The surface this binder covers, on a bacterial SRPBCC family protein, is built from strands, one helix and several loops. It is rich in aromatic and aliphatic side chains, with some charged and polar ones among them.

Target sequence: MRISKISDNYRKSITSKIQLSFNVEHIWKAISKESNLELFHPYCKRNPILIWNDDGHEDEIHYMNGFVLKRKFVAWKKNVGYDLVIGNQKHEQSFVSWRLTEFEKPEICSLSISIYPYLFNLGLKFYDRIPFELYIRPKLSSYLDSVLGGLKWHLDNNKPTPKNHFGPHKWFS

The starting design is a helical minibinder of 64 residues: FDEFDEFSEFERKVLLRYIFFYKYMFLDILSDFDDDDDDEESLRNSHPLINILLTGSVNISDLF

Predicted complex (target, then binder):
């Protein structure tokens, strides 16, 4: 399901998925509240909001290693997901898409996160599939698996997920 | 004339980002195969690599 047209400019992505034994409204509340990444994202030190109201959503993610990115949400649909651009306040940004899908059983949902890295989505022919598939994809897949696993742990235990819960990540912690 | 200059400048900026990205990528990969690598060097490589990959930003101090 497409909820924004900005994804038309991005072609190359890394996607991870997880099954969650919770209804869609429960999961949506967990991923849509203010500063939610502090509760479940194992590499997030702080998640301060900049704008968080009916007119729009913007926040920052401060990683454990001091790296900081700004998230600007460009599509937002309750119980379905959201799209965002992530970067450092310039026009050169990566695209990220979160999607919830209900299973036939009402207490089981799938959540997916897709990252479209800026450098490999410029529309120019200066990229190499080998570095992307052998280096970038494994690193970002590991990252996304940990973020999704952190959410599952948080929901299962009703506690903030410990930082580096699945081990450190060389790029983010 | 100006249109062609604009494409050329844009393409040069993109190429520079790829060059720096591949430099930091190879340094990062090499640190994975050498357990004796300095933690300070490894931390330096990870930040610029991610910044270029996700935002296209190159450290301004590298230009001076």

All structures and binding outcomes here are computed, and none comes from an assay. Each mutant is made from the best design so far, the template, and compared with it. Mutations are always in the binder.

The first mutant pairs S31F with G56V. S31 in helix 2 hydrogen-bonds to target K170, and loop residue G56 grazes target Y118. Predicted binding is much weaker, and no reliable bound arrangement emerges. The lost hydroxyl could matter, or the loop may need glycine's flexibility.

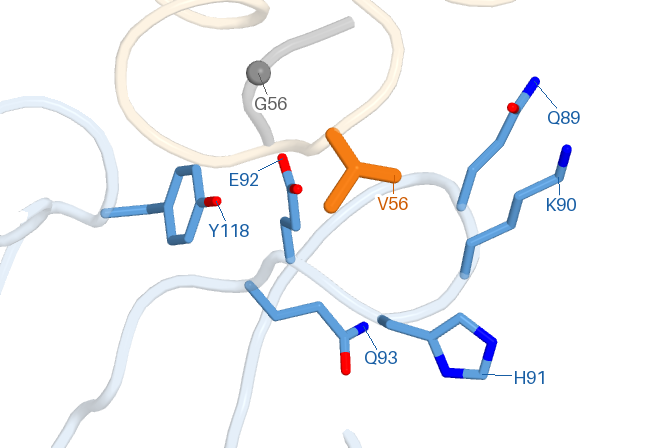
G56V near target H91, E92 and Y118, with the old residue gray, the new one orange and target residues blue. Dashes in these pictures mark polar contacts in a single prediction; only those that persist from model to model count as bonds in the text.

Next come F21N and L49E. F21 lies against target L119, F120 and I136, and L49 in helix 3 against target Y135 and W171. The modelled interface deteriorates sharply, leaving no trustworthy pose. Burying an amide and a carboxylate against hydrophobic side chains probably costs them their water with little in return.

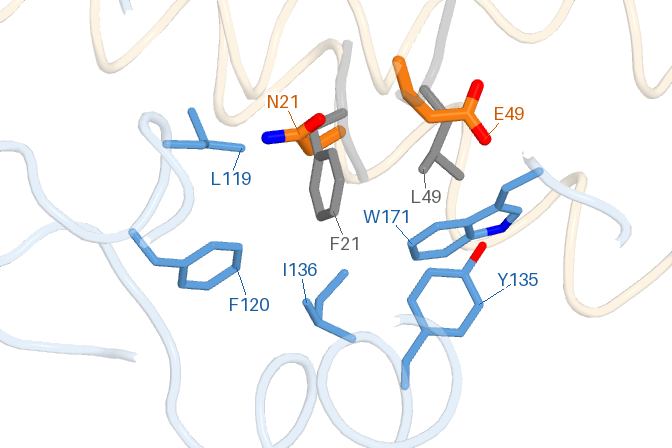
F21N and L49E laid onto the template's pose, beside target L119, F120, Y135, I136 and W171.

Y18Q, F21I, D28M and D32P all fall in helix 2. Both rings touch target L119, D28 bonds to target Y135 and K170, and D32 pairs with target K139 and K170. This set is expected to reduce affinity greatly. The binder cannot be placed with confidence, so smaller side chains, lost salt bridges and a helical proline all remain suspects.

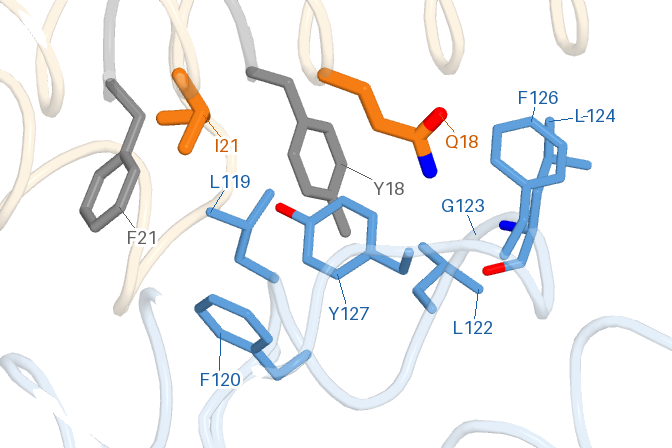
Y18Q and F21I with target L119, F120, F126 and Y127.

Another mutant combines F10Q, D32Y, N51F and S57H. On the target, F10 touches L124, D32 the lysines, N51 F67 and S57 N88. Predicted binding comes out far weaker. Y32 still reaches the lysines and F51 still meets target F67, but Q10 and H57 find no steady partner, which may compound the loss of charge pairing.

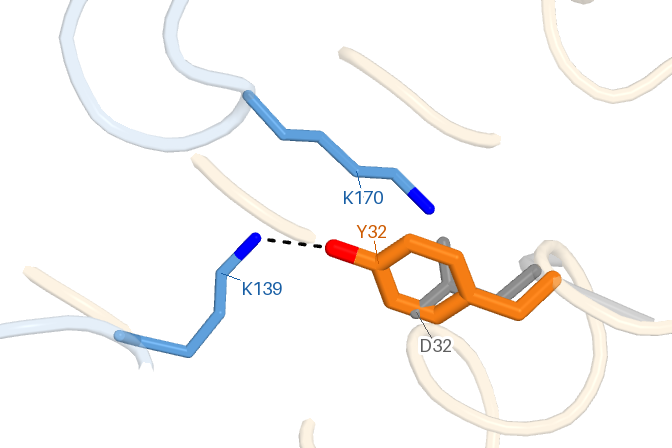
D32Y beside target K139 and K170.

Now take R17Q with Y18F. R17 forms a salt bridge with target E92 and a hydrogen bond to target Y118, while Y18 bonds to the backbone of target L119. The modelled interface improves, and both mutations enter the template. Q17 keeps the bond to Y118 and also rests against it, F18 contacts target L119, F120 and Y127, and binder K13 takes over the salt bridge. The arginine's charge and the tyrosine's hydroxyl therefore seem dispensable, though neither mutation is tested alone.

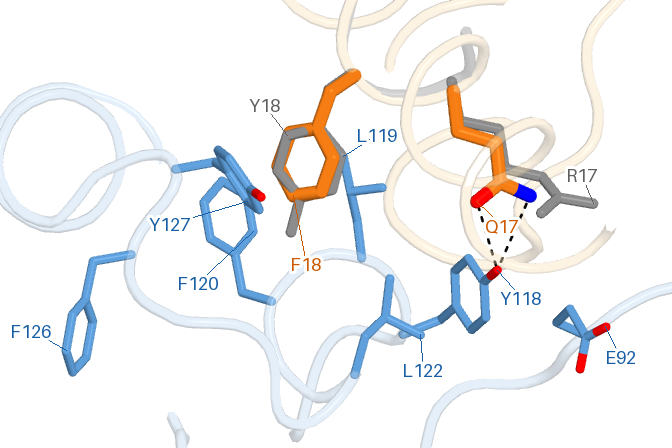
R17Q and Y18F among target E92, Y118, L119, F120 and Y127.

K13Q, I50R and L54Q alter that new partner of target E92, an isoleucine against target F67, W171 and F172, and a leucine whose backbone bonds to target S94. Predicted binding is far weaker, with no convincing complex. Forcing arginine's charge into the aromatic cluster is one plausible cause.

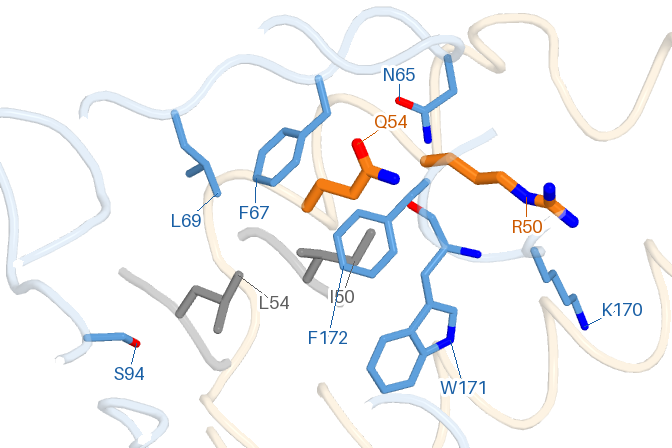
I50R and L54Q laid onto the template's pose, near target F67, S94, W171 and F172.

L53V and L54E change neighbours in helix 3. L53 contacts target P117, F120, I136 and W171, and L54 has its backbone link to target S94. The pair is expected to reduce affinity severely. There is no dependable pose to inspect, but a shorter side chain beside a new charge probably suits this nonpolar patch poorly.

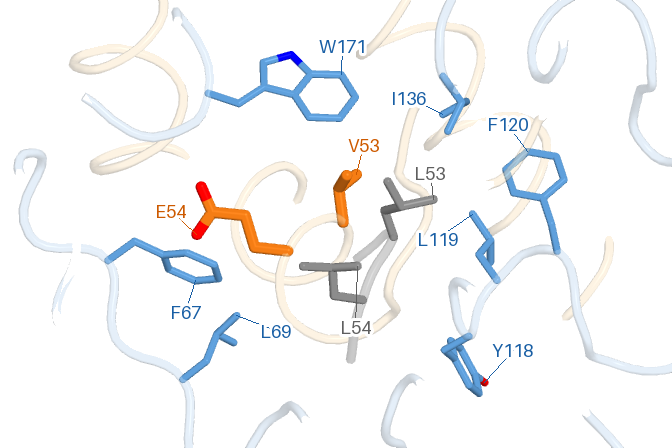
L53V and L54E laid onto the template's pose, near target L69, F120, I136 and W171.

I50L, L53I and L54F act on the same stretch, where I50 meets the target's aromatic cluster, L53 its I136 and W171, and L54 its S94. Predicted binding is stronger, so all three are carried forward. L50 keeps the aromatic contacts, I53 retains backbone bonds to target Y118 and L119, and F54 newly reaches target L140. Fuller hydrophobic packing around intact backbone bonds may explain the shared gain.

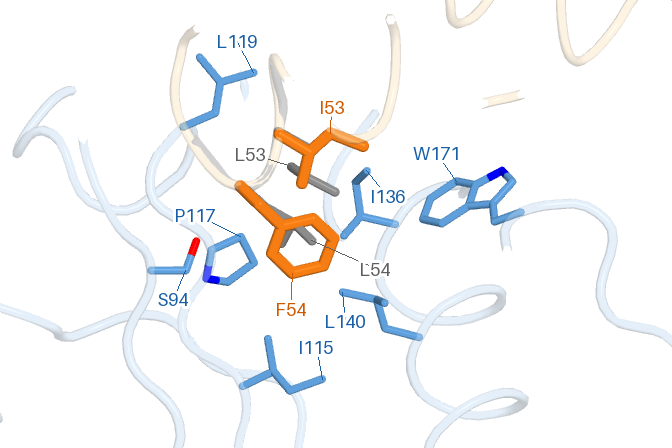
L53I and L54F with target S94, I136, L140 and W171.

Consider D32Q, S46V, H47M and L50Y. D32 and S46 bond to target K170, H47 to the backbone of target N65 and F67, and L50 sits in the aromatic cluster. The modelled interface deteriorates. Y50 gains hydrogen bonds to target N65 and W171, but Q32 and M47 only skim the surface and V46 has no hydroxyl to offer. The new bonds apparently fail to repay the lost ones.

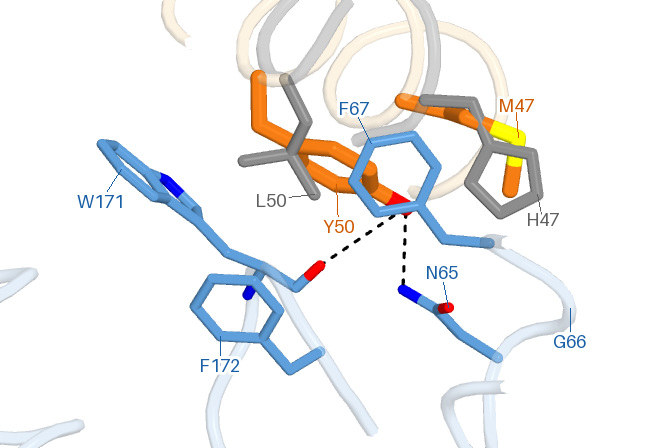
H47M and L50Y beside target N65, F67, W171 and F172.

L30E and E40D replace residues with no lasting target contact. Predicted binding is weaker. The replacements make no steady contact either, though binder F54 and T55 lose backbone pairing with target S94 and E92. Direct contacts don't explain this, and an effect on the binder's helices is only a guess.

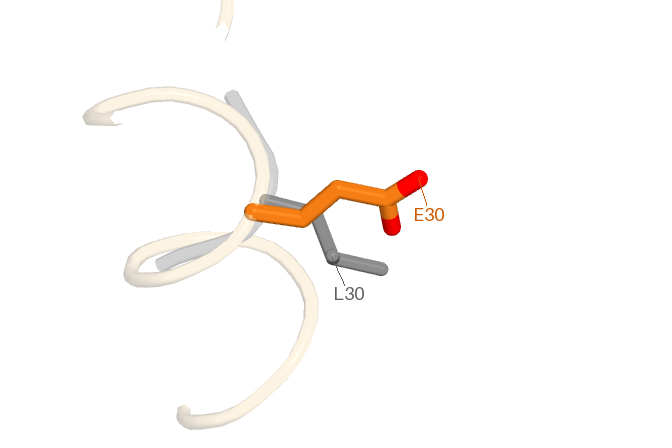
L30E, with no target residue close enough to draw.

In the mutant E3L, F10Y, P48K and I52V, the old E3 and P48 have no stable partner, F10 by now just brushes target L122, and I52 leans on target L119. The combination is expected to enhance affinity and becomes the template. Y10 hydrogen-bonds to the backbone of target L122 and lies against target L124, while V52 makes only glancing contact and L3 and K48 stay unengaged. The new hydroxyl is a tempting explanation, but removing a proline from helix 3 could also help.

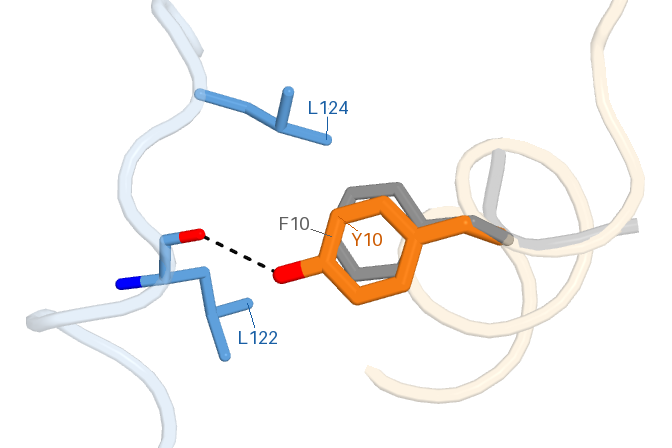
F10Y next to target L122 and L124.

D28W, S46Q and L49A follow. D28 bonds to target Y135, K170 and W171, S46 to the backbone of that lysine, and L49 touches both rings. Here the modelled interface deteriorates badly. Q46 adds a bond to target N65, but W28 merely rests on W171 and A49 loses contact. A large ring seems a poor substitute for the aspartate's polar network and the leucine's packing.

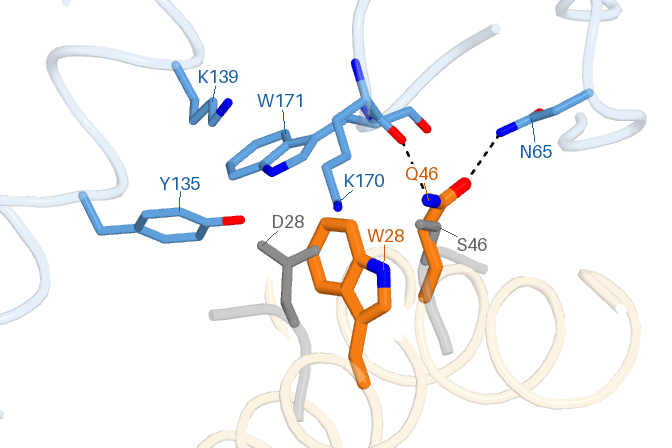
D28W and S46Q among target N65, Y135, K170 and W171.

With Q17H, F21I, D28I and T55F, the affected contacts are Q17's bond to target Y118, F21's broad hydrophobic footprint, D28's network and T55's hold on target G87 and E92. Predicted binding is much weaker. H17 shifts to target L119, I21 covers less, I28 makes no polar bonds, and F55 meets target L69. Backbone pairing at binder positions 53 to 55 also suffers, perhaps because the added bulk displaces that segment.

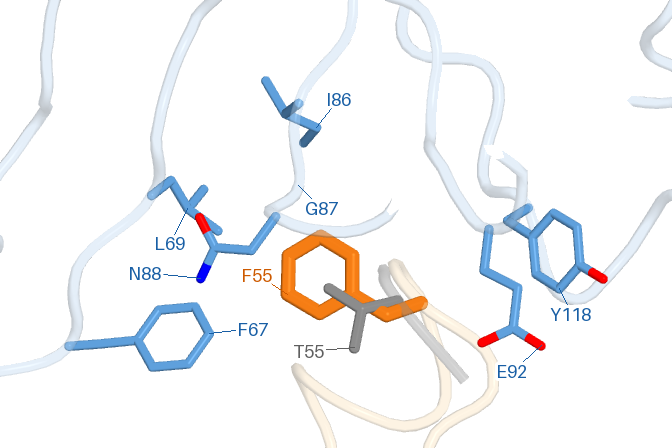
T55F near target L69, G87 and E92.

Then there are F18L, F21Y, D28P and F54M. F18 and F21 share target L119 and F120, D28 holds target Y135, K170 and W171, and F54 touches target L140. Together they are expected to reduce affinity substantially. On the target, L18 moves to L124, Y21 retains only L119, P28 hardly reaches K170, and M54 keeps S94 but leaves L140. Thinner packing and a proline in helix 2 probably both contribute.

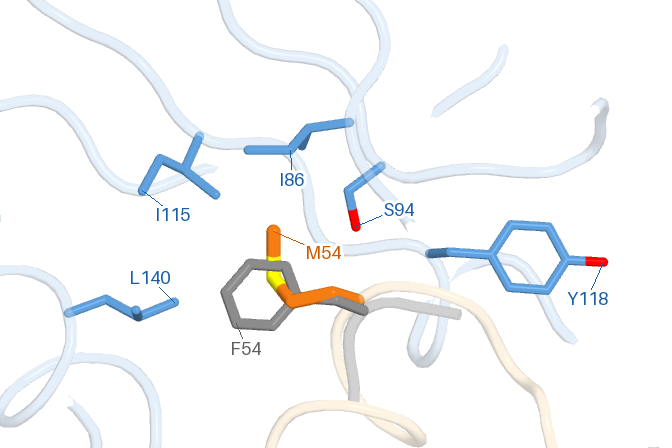
F54M with target S94, I115 and L140.

L15V, D35P, L43Q and S46T involve two residues without steady contacts, plus L43 on target N65 and S46 bonded to target K170. Predicted binding is essentially unchanged, and the template stays. V15, P35 and T46 pick up target F126, P168 and W171 respectively, while Q43 loosens and binder D32 loses its salt bridge. Gains and losses appear to cancel.

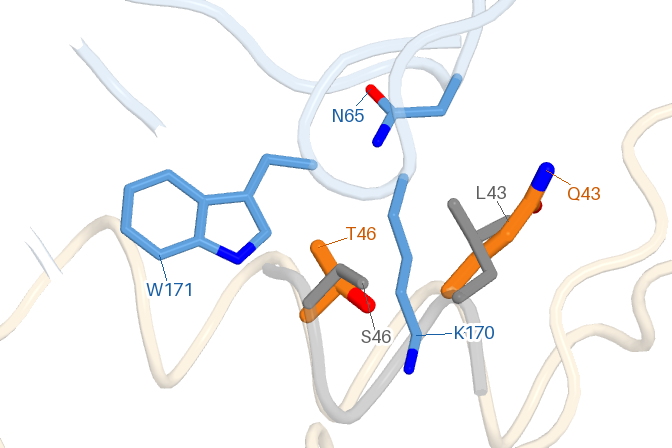
L43Q and S46T beside target N65, K170 and W171.

H47E and F54S replace a histidine that bonds to target N65 and lies along target G66 and F67, and the ring that meets target L140. The modelled interface deteriorates. E47 keeps only F67, and S54 preserves the backbone bonds to target S94 without reaching L140. This suggests that side-chain fit at one or both positions matters beyond backbone pairing.

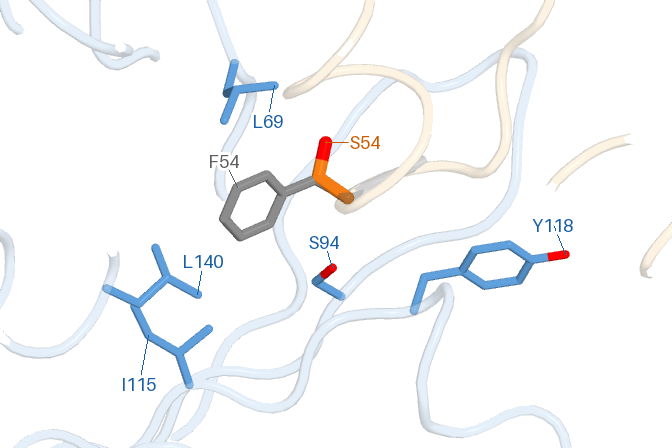
F54S near target S94, I115 and L140.

V14L, Q17L, L50Y and T55Q span both contacting helices. On the target, V14 touches L122, L124 and F126, Q17 bonds to Y118, L50 meets the aromatic cluster and T55 pairs with the backbone of E92. Predicted binding turns out far weaker. L14 gives up target F126, L17 cannot make the hydrogen bond, Y50 trades target W171 for L69, and Q55 makes only faint contacts. Both mutants carrying L50Y fall behind, hinting that tyrosine fits poorly, although it is never isolated.

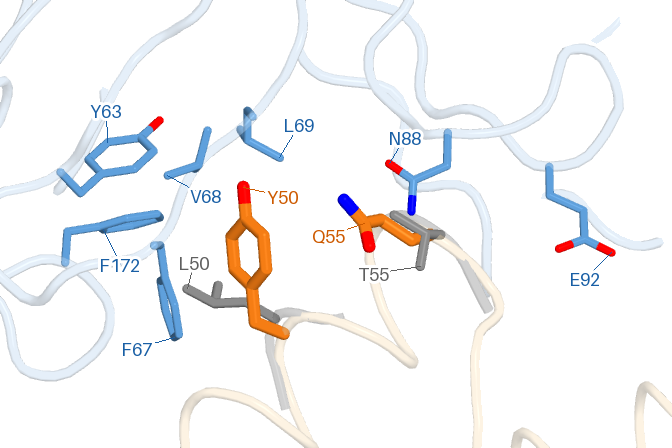
L50Y and T55Q among target F67, L69, E92 and F172.

The best design overall carries E3L, F10Y, R17Q, Y18F, P48K, I50L, I52V, L53I and L54F. Its predicted binding is far stronger than the starting design's, and its interface is modelled with confidence.

Final sequence: FDLFDEFSEYERKVLLQFIFFYKYMFLDILSDFDDDDDDEESLRNSHKLLNVIFTGSVNISDLF

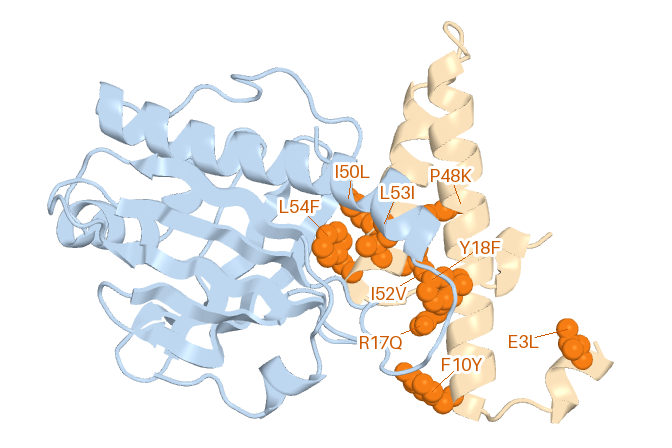
The final complex, with the target pale blue, the binder pale orange and side chains that differ from the start as orange spheres.

Since the mutations come in groups, preferences at single positions are inferences. The predictions favor a hydrophobic core: phenylalanines at binder positions 18 and 21 against target L119 and F120, leucine or isoleucine at 49, 50 and 53 around target W171, and phenylalanine at 54 reaching target L140. The backbone of binder residues 53 to 55 should stay paired with target Y118, L119, S94 and E92.

Around that core, they favor matched polar groups: binder Y10 for the backbone of target L122, K13 for target E92, Q17 for target Y118, H47 for target N65, and D28, S31, D32 and S46 around target K170. They disfavor polar or much smaller side chains in the core, tyrosine at 50, bulky residues at 55 and nonpolar replacements for D28.